# Designing a minibinder against Peptidase M15

Target, bacterial Peptidase M15: MQLEHFSLDEFKCKHCGKVLMKEEFLSMLDKARDLADVPFVITSGYRCEKHNRNVGGTPNSSHIKGYAADIATRNSADRFKIVFGLIMAGFRRIGIGEDFVHVDNDPEKPSGVVWTYYKKKK

Starting binder: SLYALYAKNFDIGYDYGYISAEAVKELVKKAMEKGLSDEEADKKLIRLLDAEDPEEAEAILNQ

Predicted starting complex, target first:
């Protein structure tokens, strides 16, 4: 599988340097990037168990399984384009942070949810 | 509600906003059909995600 928009190094664990990514995830992400037509700056891909604990991830994190990536968002227009690309490529699990978007296609987790990492303001 | 039970059971956090991916896909499609700018569409997406219940989310989708 050749990726049009990414190198595998972009997804390496910041602690151990391994890139244990699922090919189907990367293929779908490449499609999402193509549809979004904006750069995807990967801030987190594969996480080994130690790194995942260090960054506060849960023991069942999709990043440990190689099913997930976090994408930096610099502004509102880029965020929308990233979400547009992800949804239209077929992703069904998307988390929205203040300055990043999490995406995964983890088959062991419920499909069809978009959530936020920030607390709602009332 | 099904939202709350779903989020709780799958570690998505009840205090964080969530919405169905189908609703987000519909928002994306309607935003493109209406010719919204990317900034306008993002604002509407955030409103959808900040909705407190399914009725509010539905109203936002129908605007």
């Amino acid at each position: 599988m050749q990726l049009e928009h990414f190198s595998l190094d972009e997804f390496k664990c910041k602690h151990c340097g391994k890139v244990l990514m699922k090919e189907e995830f990367l293929s779908m992400l490449d499609k999402a990037r193509d549809l979004a037509d904006v750069p995807f700056v990967i801030t987190s891909g594969y996480r080994c168990e130690k790194h995942n604990r260090n960054v506060g991830g849960t023991p069942n994190s999709s990043h440990i399984k190689g099913y997930a990536a976090d994408i930096a968002t610099r502004n509102s227009a880029d965020r929308f384009k990233i979400v547009f690309g992800l949804i239209m490529a077929g992703f069904r699990r998307i988390g929205i942070g203040e300055d990043f978007v999490h995406v995964d296609n983890d088959p062991e987790k419920p499909s069809g949810v978009v959530w936020t990492y920030y607390k709602k303001k009332k | 509600s099904l939202y709350a039970l779903y989020a709780k059971n799958f570690d998505i956090g009840y205090d964080y906003g969530y919405i169905s991916a189908e609703a987000v896909k519909e928002l994306v499609k309607k935003a493109m059909e209406k010719g919204l700018s990317d900034e306008e569409a993002d604002k509407k997406l955030i409103r959808l995600l900040d909705a407190e219940d399914p009725e509010e989310a539905e109203a936002i989708l129908n605007q």

The site spans a target helix (Ser76 to Met88), a strand (Val113 to Thr116) with its flanking loops, and nearby Arg92 and Ile96. Residues numbered up to 63 are the binder's; higher numbers are the target's. All structures and outcomes here are model predictions, plausible but untested. Each design modifies the incumbent, the best design so far.

## Design 1

Q: Is the predicted effect of D38M on affinity enhancing, neutral or detrimental?

A: Enhancing. In the binder's third helix, Asp38 lies against target Ala77, Phe80 and Lys81, forming a salt bridge with the lysine. Methionine gives up the bridge but keeps those neighbors, and its nonpolar chain probably suits them better. This design becomes the incumbent.

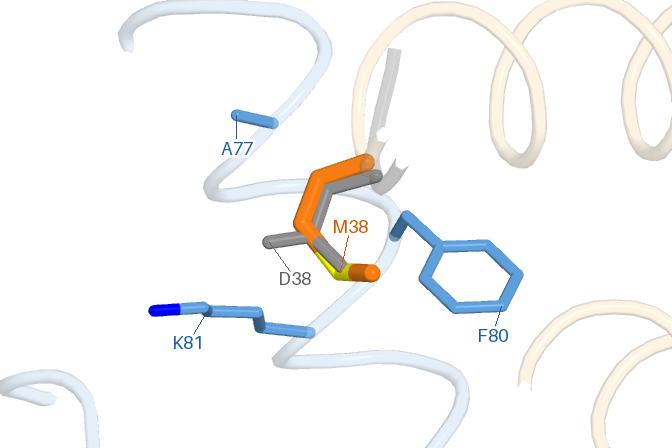
D38M beside Ala77, Phe80 and Lys81, with the old side chain gray, the new orange and target residues blue. Here and below, any dashes link polar atoms that lie close in one sampled model; the text counts only contacts that most of the models share.

## Design 2

Q: Is predicted binding stronger or weaker with A21N?

A: Much weaker. Ala21, in the second helix, nestles against target Arg92 and Gly112, sharing a backbone hydrogen bond with the glycine. With asparagine, no reliable binding arrangement emerges, suggesting a tight space.

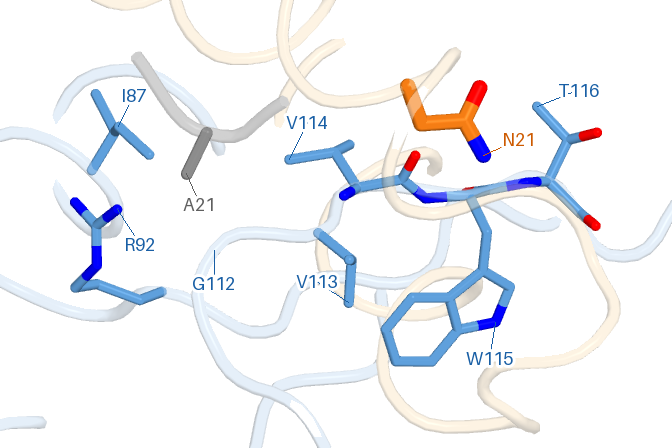
A21N overlaid on the earlier pose, near Arg92 and Gly112.

## Design 3

Q: After G13M, A21F and E39F, how well is the binder expected to bind?

A: Far less well, with no dependable placement on the target. Gly13 has no lasting contact and Glu39 only grazes Ser76 and Ala77. Crowding at position 21 is therefore the likeliest cause, though it is not isolated.

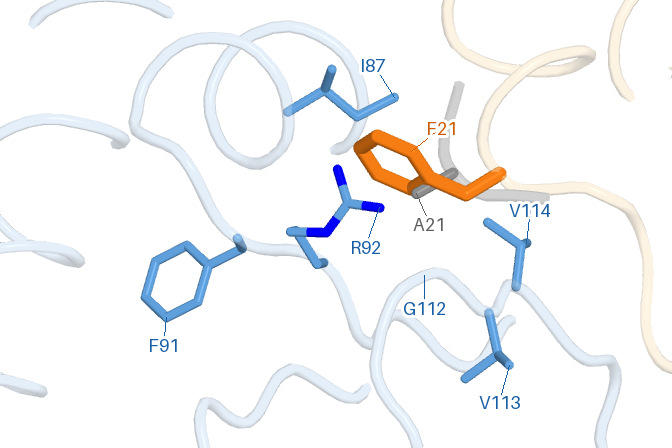
A21F near Ile87, Arg92 and Gly112.

## Design 4

Q: Are D15P, S20T and A21P together neutral for predicted binding?

A: No, strongly detrimental. Pro15 and Thr20 only brush the target. Pro21 adds contact with Ile87 and Val114, but the backbone bond to Gly112 disappears. Proline has no amide hydrogen to donate, which may contribute.

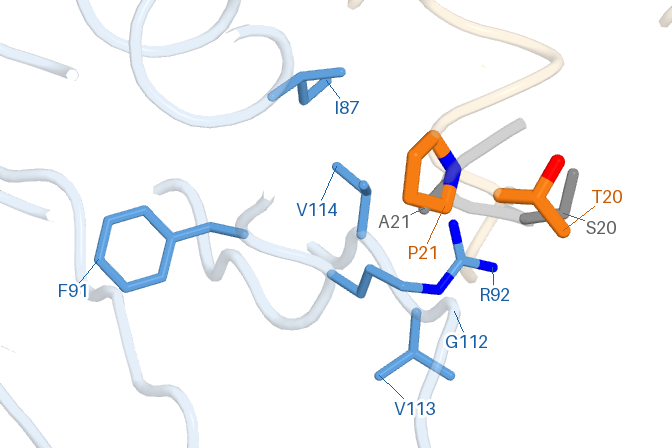
A21P and S20T near Arg92, Gly112 and Val114.

## Design 5

Q: Imagine the incumbent with F10K, Y16W and L27E. How would its computed affinity compare?

A: Much lower. Trp16 settles against target Trp115, Thr116 and Tyr117, but position 10 leaves Pro110 and position 27 loses its light touch on Phe80. Putting charges in place of two hydrophobic residues may outweigh the new packing.

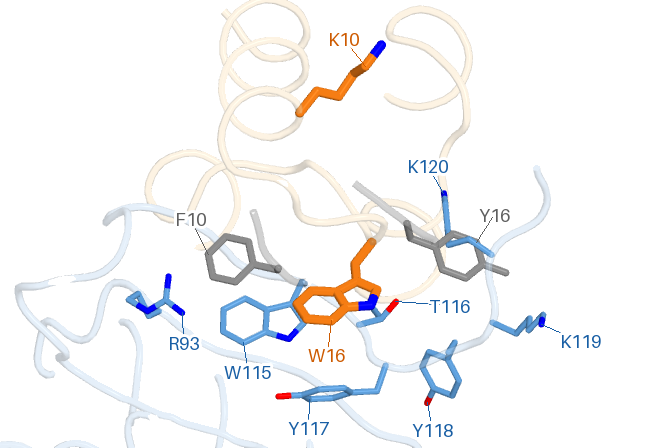
Y16W and F10K, with Trp115, Thr116 and Tyr117.

## Design 6

Q: How would you classify the predicted effect of F10Y, I12L and Y16D?

A: Neutral. Position 10 leaves Pro110, position 12 leaves Tyr117, and position 16 stops brushing Thr116 and Tyr118. These contacts appear dispensable here, so losing Pro110 probably does not explain Design 5 by itself.

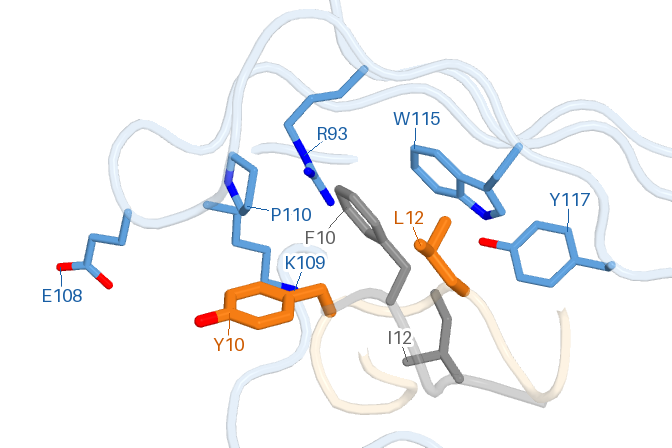
F10Y and I12L near Pro110 and Tyr117, with the old binder overlaid on the new pose.

## Design 7

Q: Do L27I, D50S and A51L make modelled binding stronger or weaker?

A: Far weaker. Ile27 gains contact with Phe80, Leu51 makes a backbone hydrogen bond to Lys120, and Ser50 remains marginal. Elsewhere, binder Glu22 loses its salt bridge to Arg92, and Lys25 and Lys29 leave Met88. Those losses may outweigh the gains.

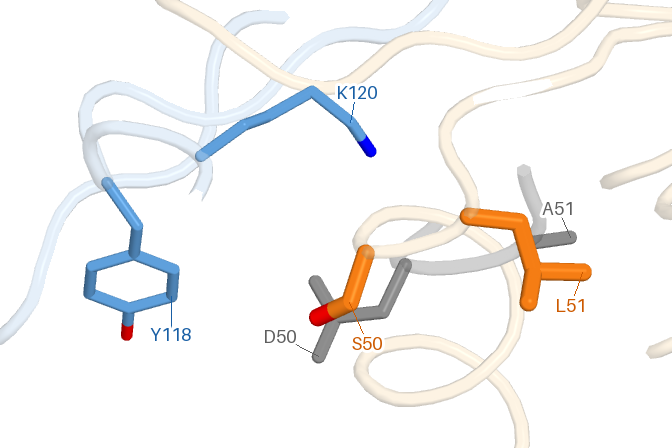
D50S and A51L beside Tyr118 and Lys120.

## Design 8

Q: How well should the binder bind after A31Q?

A: It is predicted to bind far less well. Ala31 just reaches target Phe80, while glutamine presses against it. Binder Val28 loses Phe80, Lys25 loses Met88 and the Glu22 bridge breaks, suggesting that the larger, polar residue unseats the second helix.

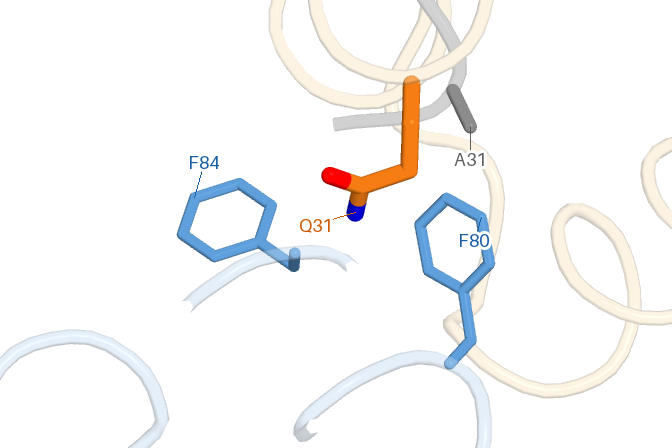
A31Q beside Phe80 and Phe84.

## Design 9

Q: Is combining Y18F, I19A and K29L neutral in the model?

A: No, it is beneficial. On the binder's strand, position 18 moves from Val113 to Trp115, and Ala19 retains the backbone bond to Val114. Leu29 gives Met88 a nonpolar partner in place of lysine. Binder Tyr6 also gains a hydrogen bond to Gly112. No single replacement can claim the credit, and all three enter the new incumbent.

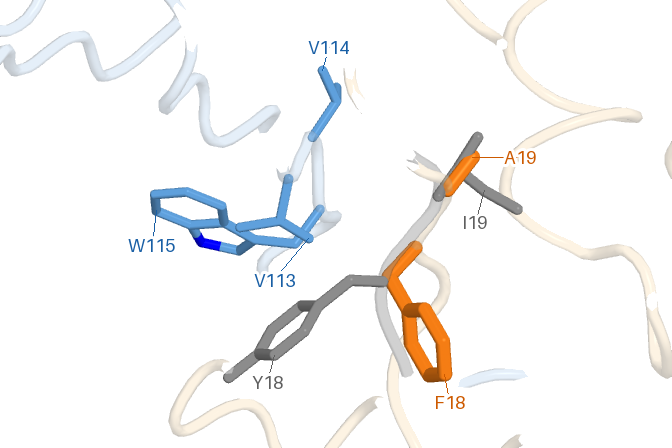
I19A and Y18F beside Val113, Val114 and Trp115.

## Design 10

Q: If only F10H is made, how does predicted affinity compare with the incumbent's?

A: It is roughly unchanged. Phe10, in the first helix, covers target Pro110 through Val113. Histidine keeps Pro110 and Val113, while binder Glu52 gains a salt bridge to Lys120. A smaller, more polar ring seems sufficient.

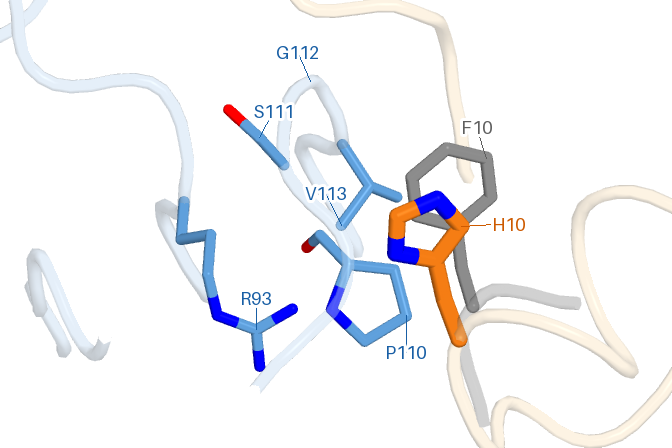
F10H against the stretch from Pro110 to Val113.

## Design 11

Q: Are Y6F, F10H and K25M predicted to be enhancing, neutral or detrimental together?

A: Detrimental. Phe6 lacks the hydroxyl that bonds to Gly112, His10 retains only Pro110, and Met25 keeps Ile87 but loses Met88. The Glu22 bridge also goes. Since F10H alone is tolerated, the other replacements or the combination probably account for the decline.

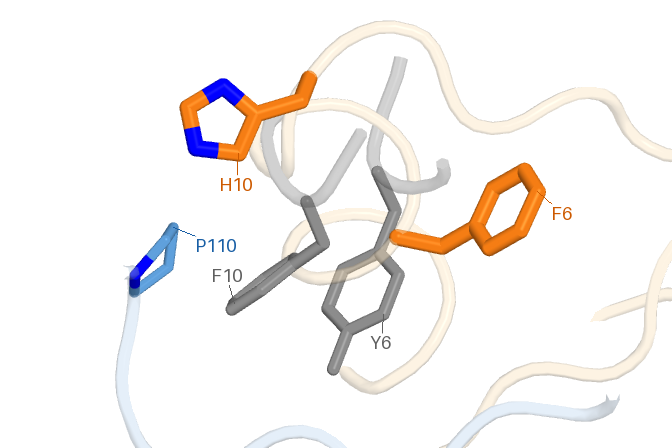
F10H and Y6F with Pro110, the old binder overlaid on the new pose.

## Design 12

Q: Which word fits the predicted binding of the A51Y variant, stronger or weaker?

A: Weaker. Ala51, in a loop after the third helix, hydrogen-bonds through its backbone to target Lys120. Tyrosine holds no lasting contact, and distant contacts with Gly112 and Met88 fade, so its bulk may shift the whole binder.

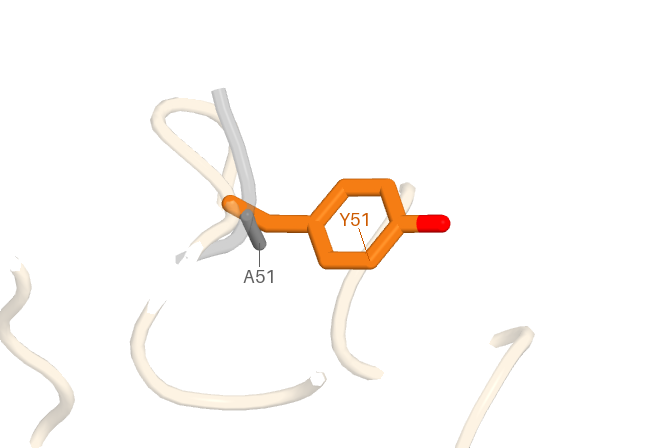
A51Y, with no target residue close enough to draw.

## Design 13

Q: After M32Y, what binding does the model expect?

A: About the same as before. Met32 rests on target Phe84, and tyrosine reaches Phe80 too, while Tyr6 loses its bond to Gly112. This aromatic patch seems to accept either side chain. The incumbent stays.

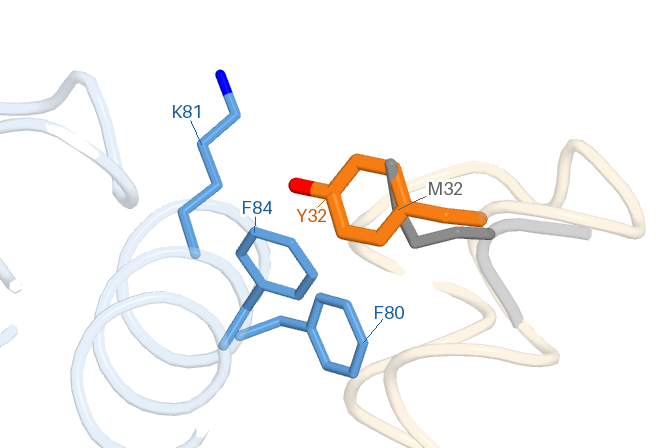
M32Y near Phe80, Lys81 and Phe84.

## Design 14

Q: Is I12V neutral as far as predicted binding goes?

A: Yes, neutral. Loop residue Ile12 leans on Val113 and Trp115, which the shorter valine only skims. This packing apparently contributes little.

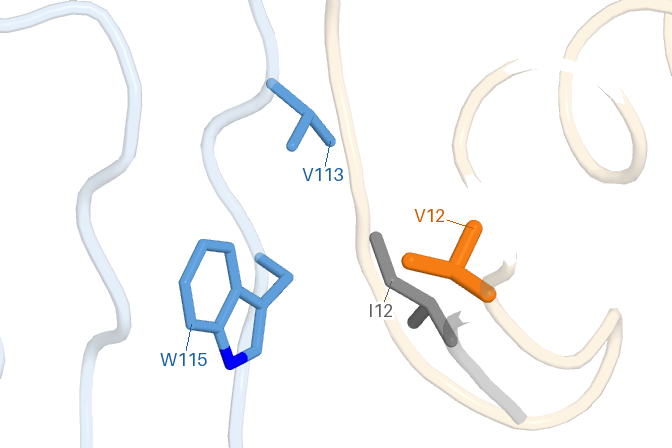
I12V beside Val113 and Trp115.

## Design 15

Q: Picture a version with Y6A, S20N and A51L. How would its modelled affinity compare?

A: Lower than the incumbent's. Ala6 loses the Gly112 bond, Asn20 remains peripheral, and Leu51 keeps the Lys120 bond. Binder Phe10 and Lys25 also shed contacts. Design 13 tolerates losing the Gly112 bond, so a broader loosening is the likelier explanation.

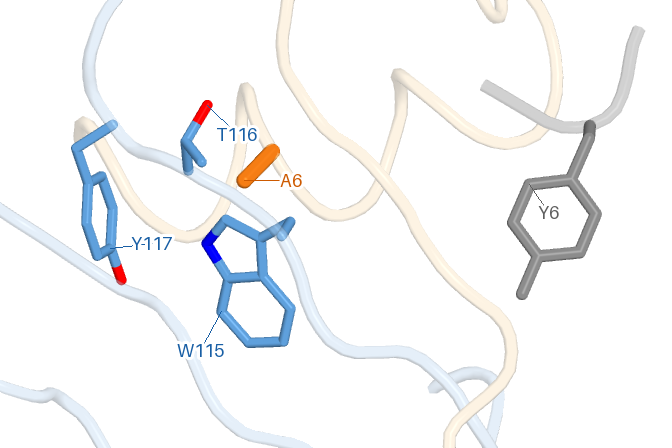
Y6A near Trp115, with the old binder overlaid on the new pose.

## Design 16

Q: How would you classify the computed effect of I12D, F18Y and M38P?

A: Detrimental. Asp12 leaves Val113 and Trp115, Tyr18 leaves Trp115, and Pro38 no longer reaches Phe80. Binder Tyr16 takes up Trp115 and Asp11 pairs with Lys109, but these apparently cannot repay the lost hydrophobic packing.

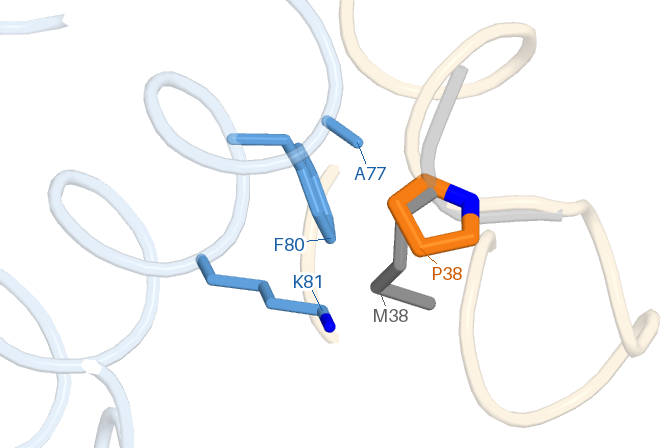
M38P beside Ala77, Phe80 and Lys81.

## Design 17

Q: With A19L, E39K and I46L, is binding predicted to be stronger or weaker?

A: Much weaker. Leu19 keeps the Val114 backbone bond, Leu46 still meets Arg79, and Lys39 stays at the rim. Binder Phe10 and Asp15 lose some packing, but the contacts do not explain so large a drop.

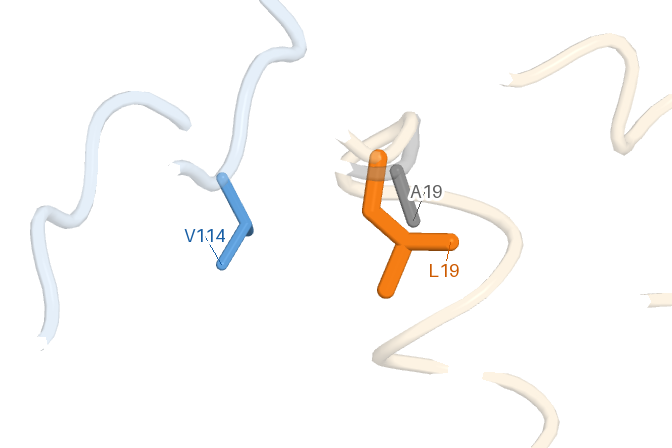
A19L beside Val114.

## Design 18

Q: After E22L, how well is this binder expected to bind?

A: Far less well. Glu22 forms a salt bridge with target Arg92, which leucine cannot do. Binder Tyr6 and Phe10 also lose contacts along the Pro110 to Gly112 loop, suggesting that the bridge steadies this side of the interface.

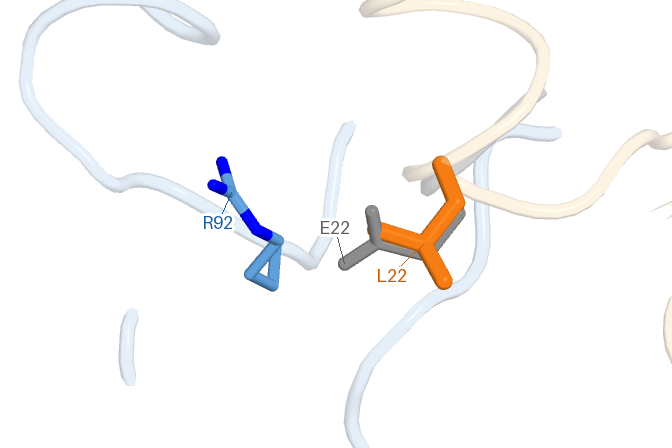
E22L near Arg92.

## What the target wants

Design 9 is the best overall, carrying Y18F, I19A, K29L and D38M, and its interface is predicted with confidence.

Final binder: SLYALYAKNFDIGYDYGFASAEAVKELVLKAMEKGLSMEEADKKLIRLLDAEDPEEAEAILNQ

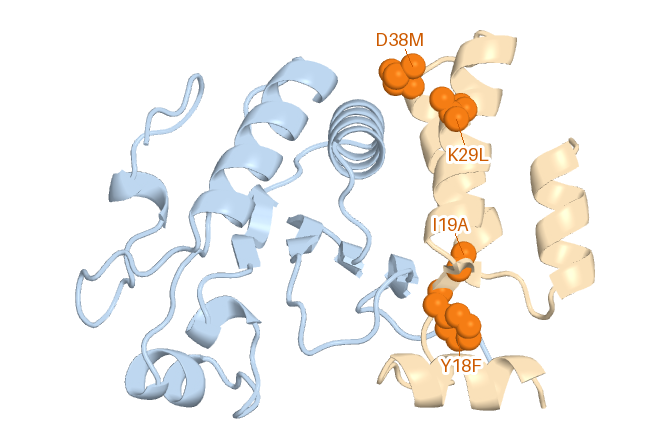
The final complex, with the target pale blue, the binder pale orange and changed side chains as orange spheres.

The predictions favor a largely nonpolar face against the target helix: binder Met38 by Phe80, Leu29 on Met88, methionine or tyrosine at 32 on Phe84, and the untested Val24, Val28 and Leu45. Along the target strand, they favor backbone hydrogen bonds from Gly17, Ala19 and Ala21, with Phe18 on Trp115. Acidic residues meet the target's arginines, Glu22 at Arg92 and Asp42 at Arg79, though only the former is probed.

Positions 10 and 12 tolerate conservative replacements. The predictions argue against removing the charge at 22 or enlarging the alanines at 21, 31 and 51, even where a bigger side chain adds local contact.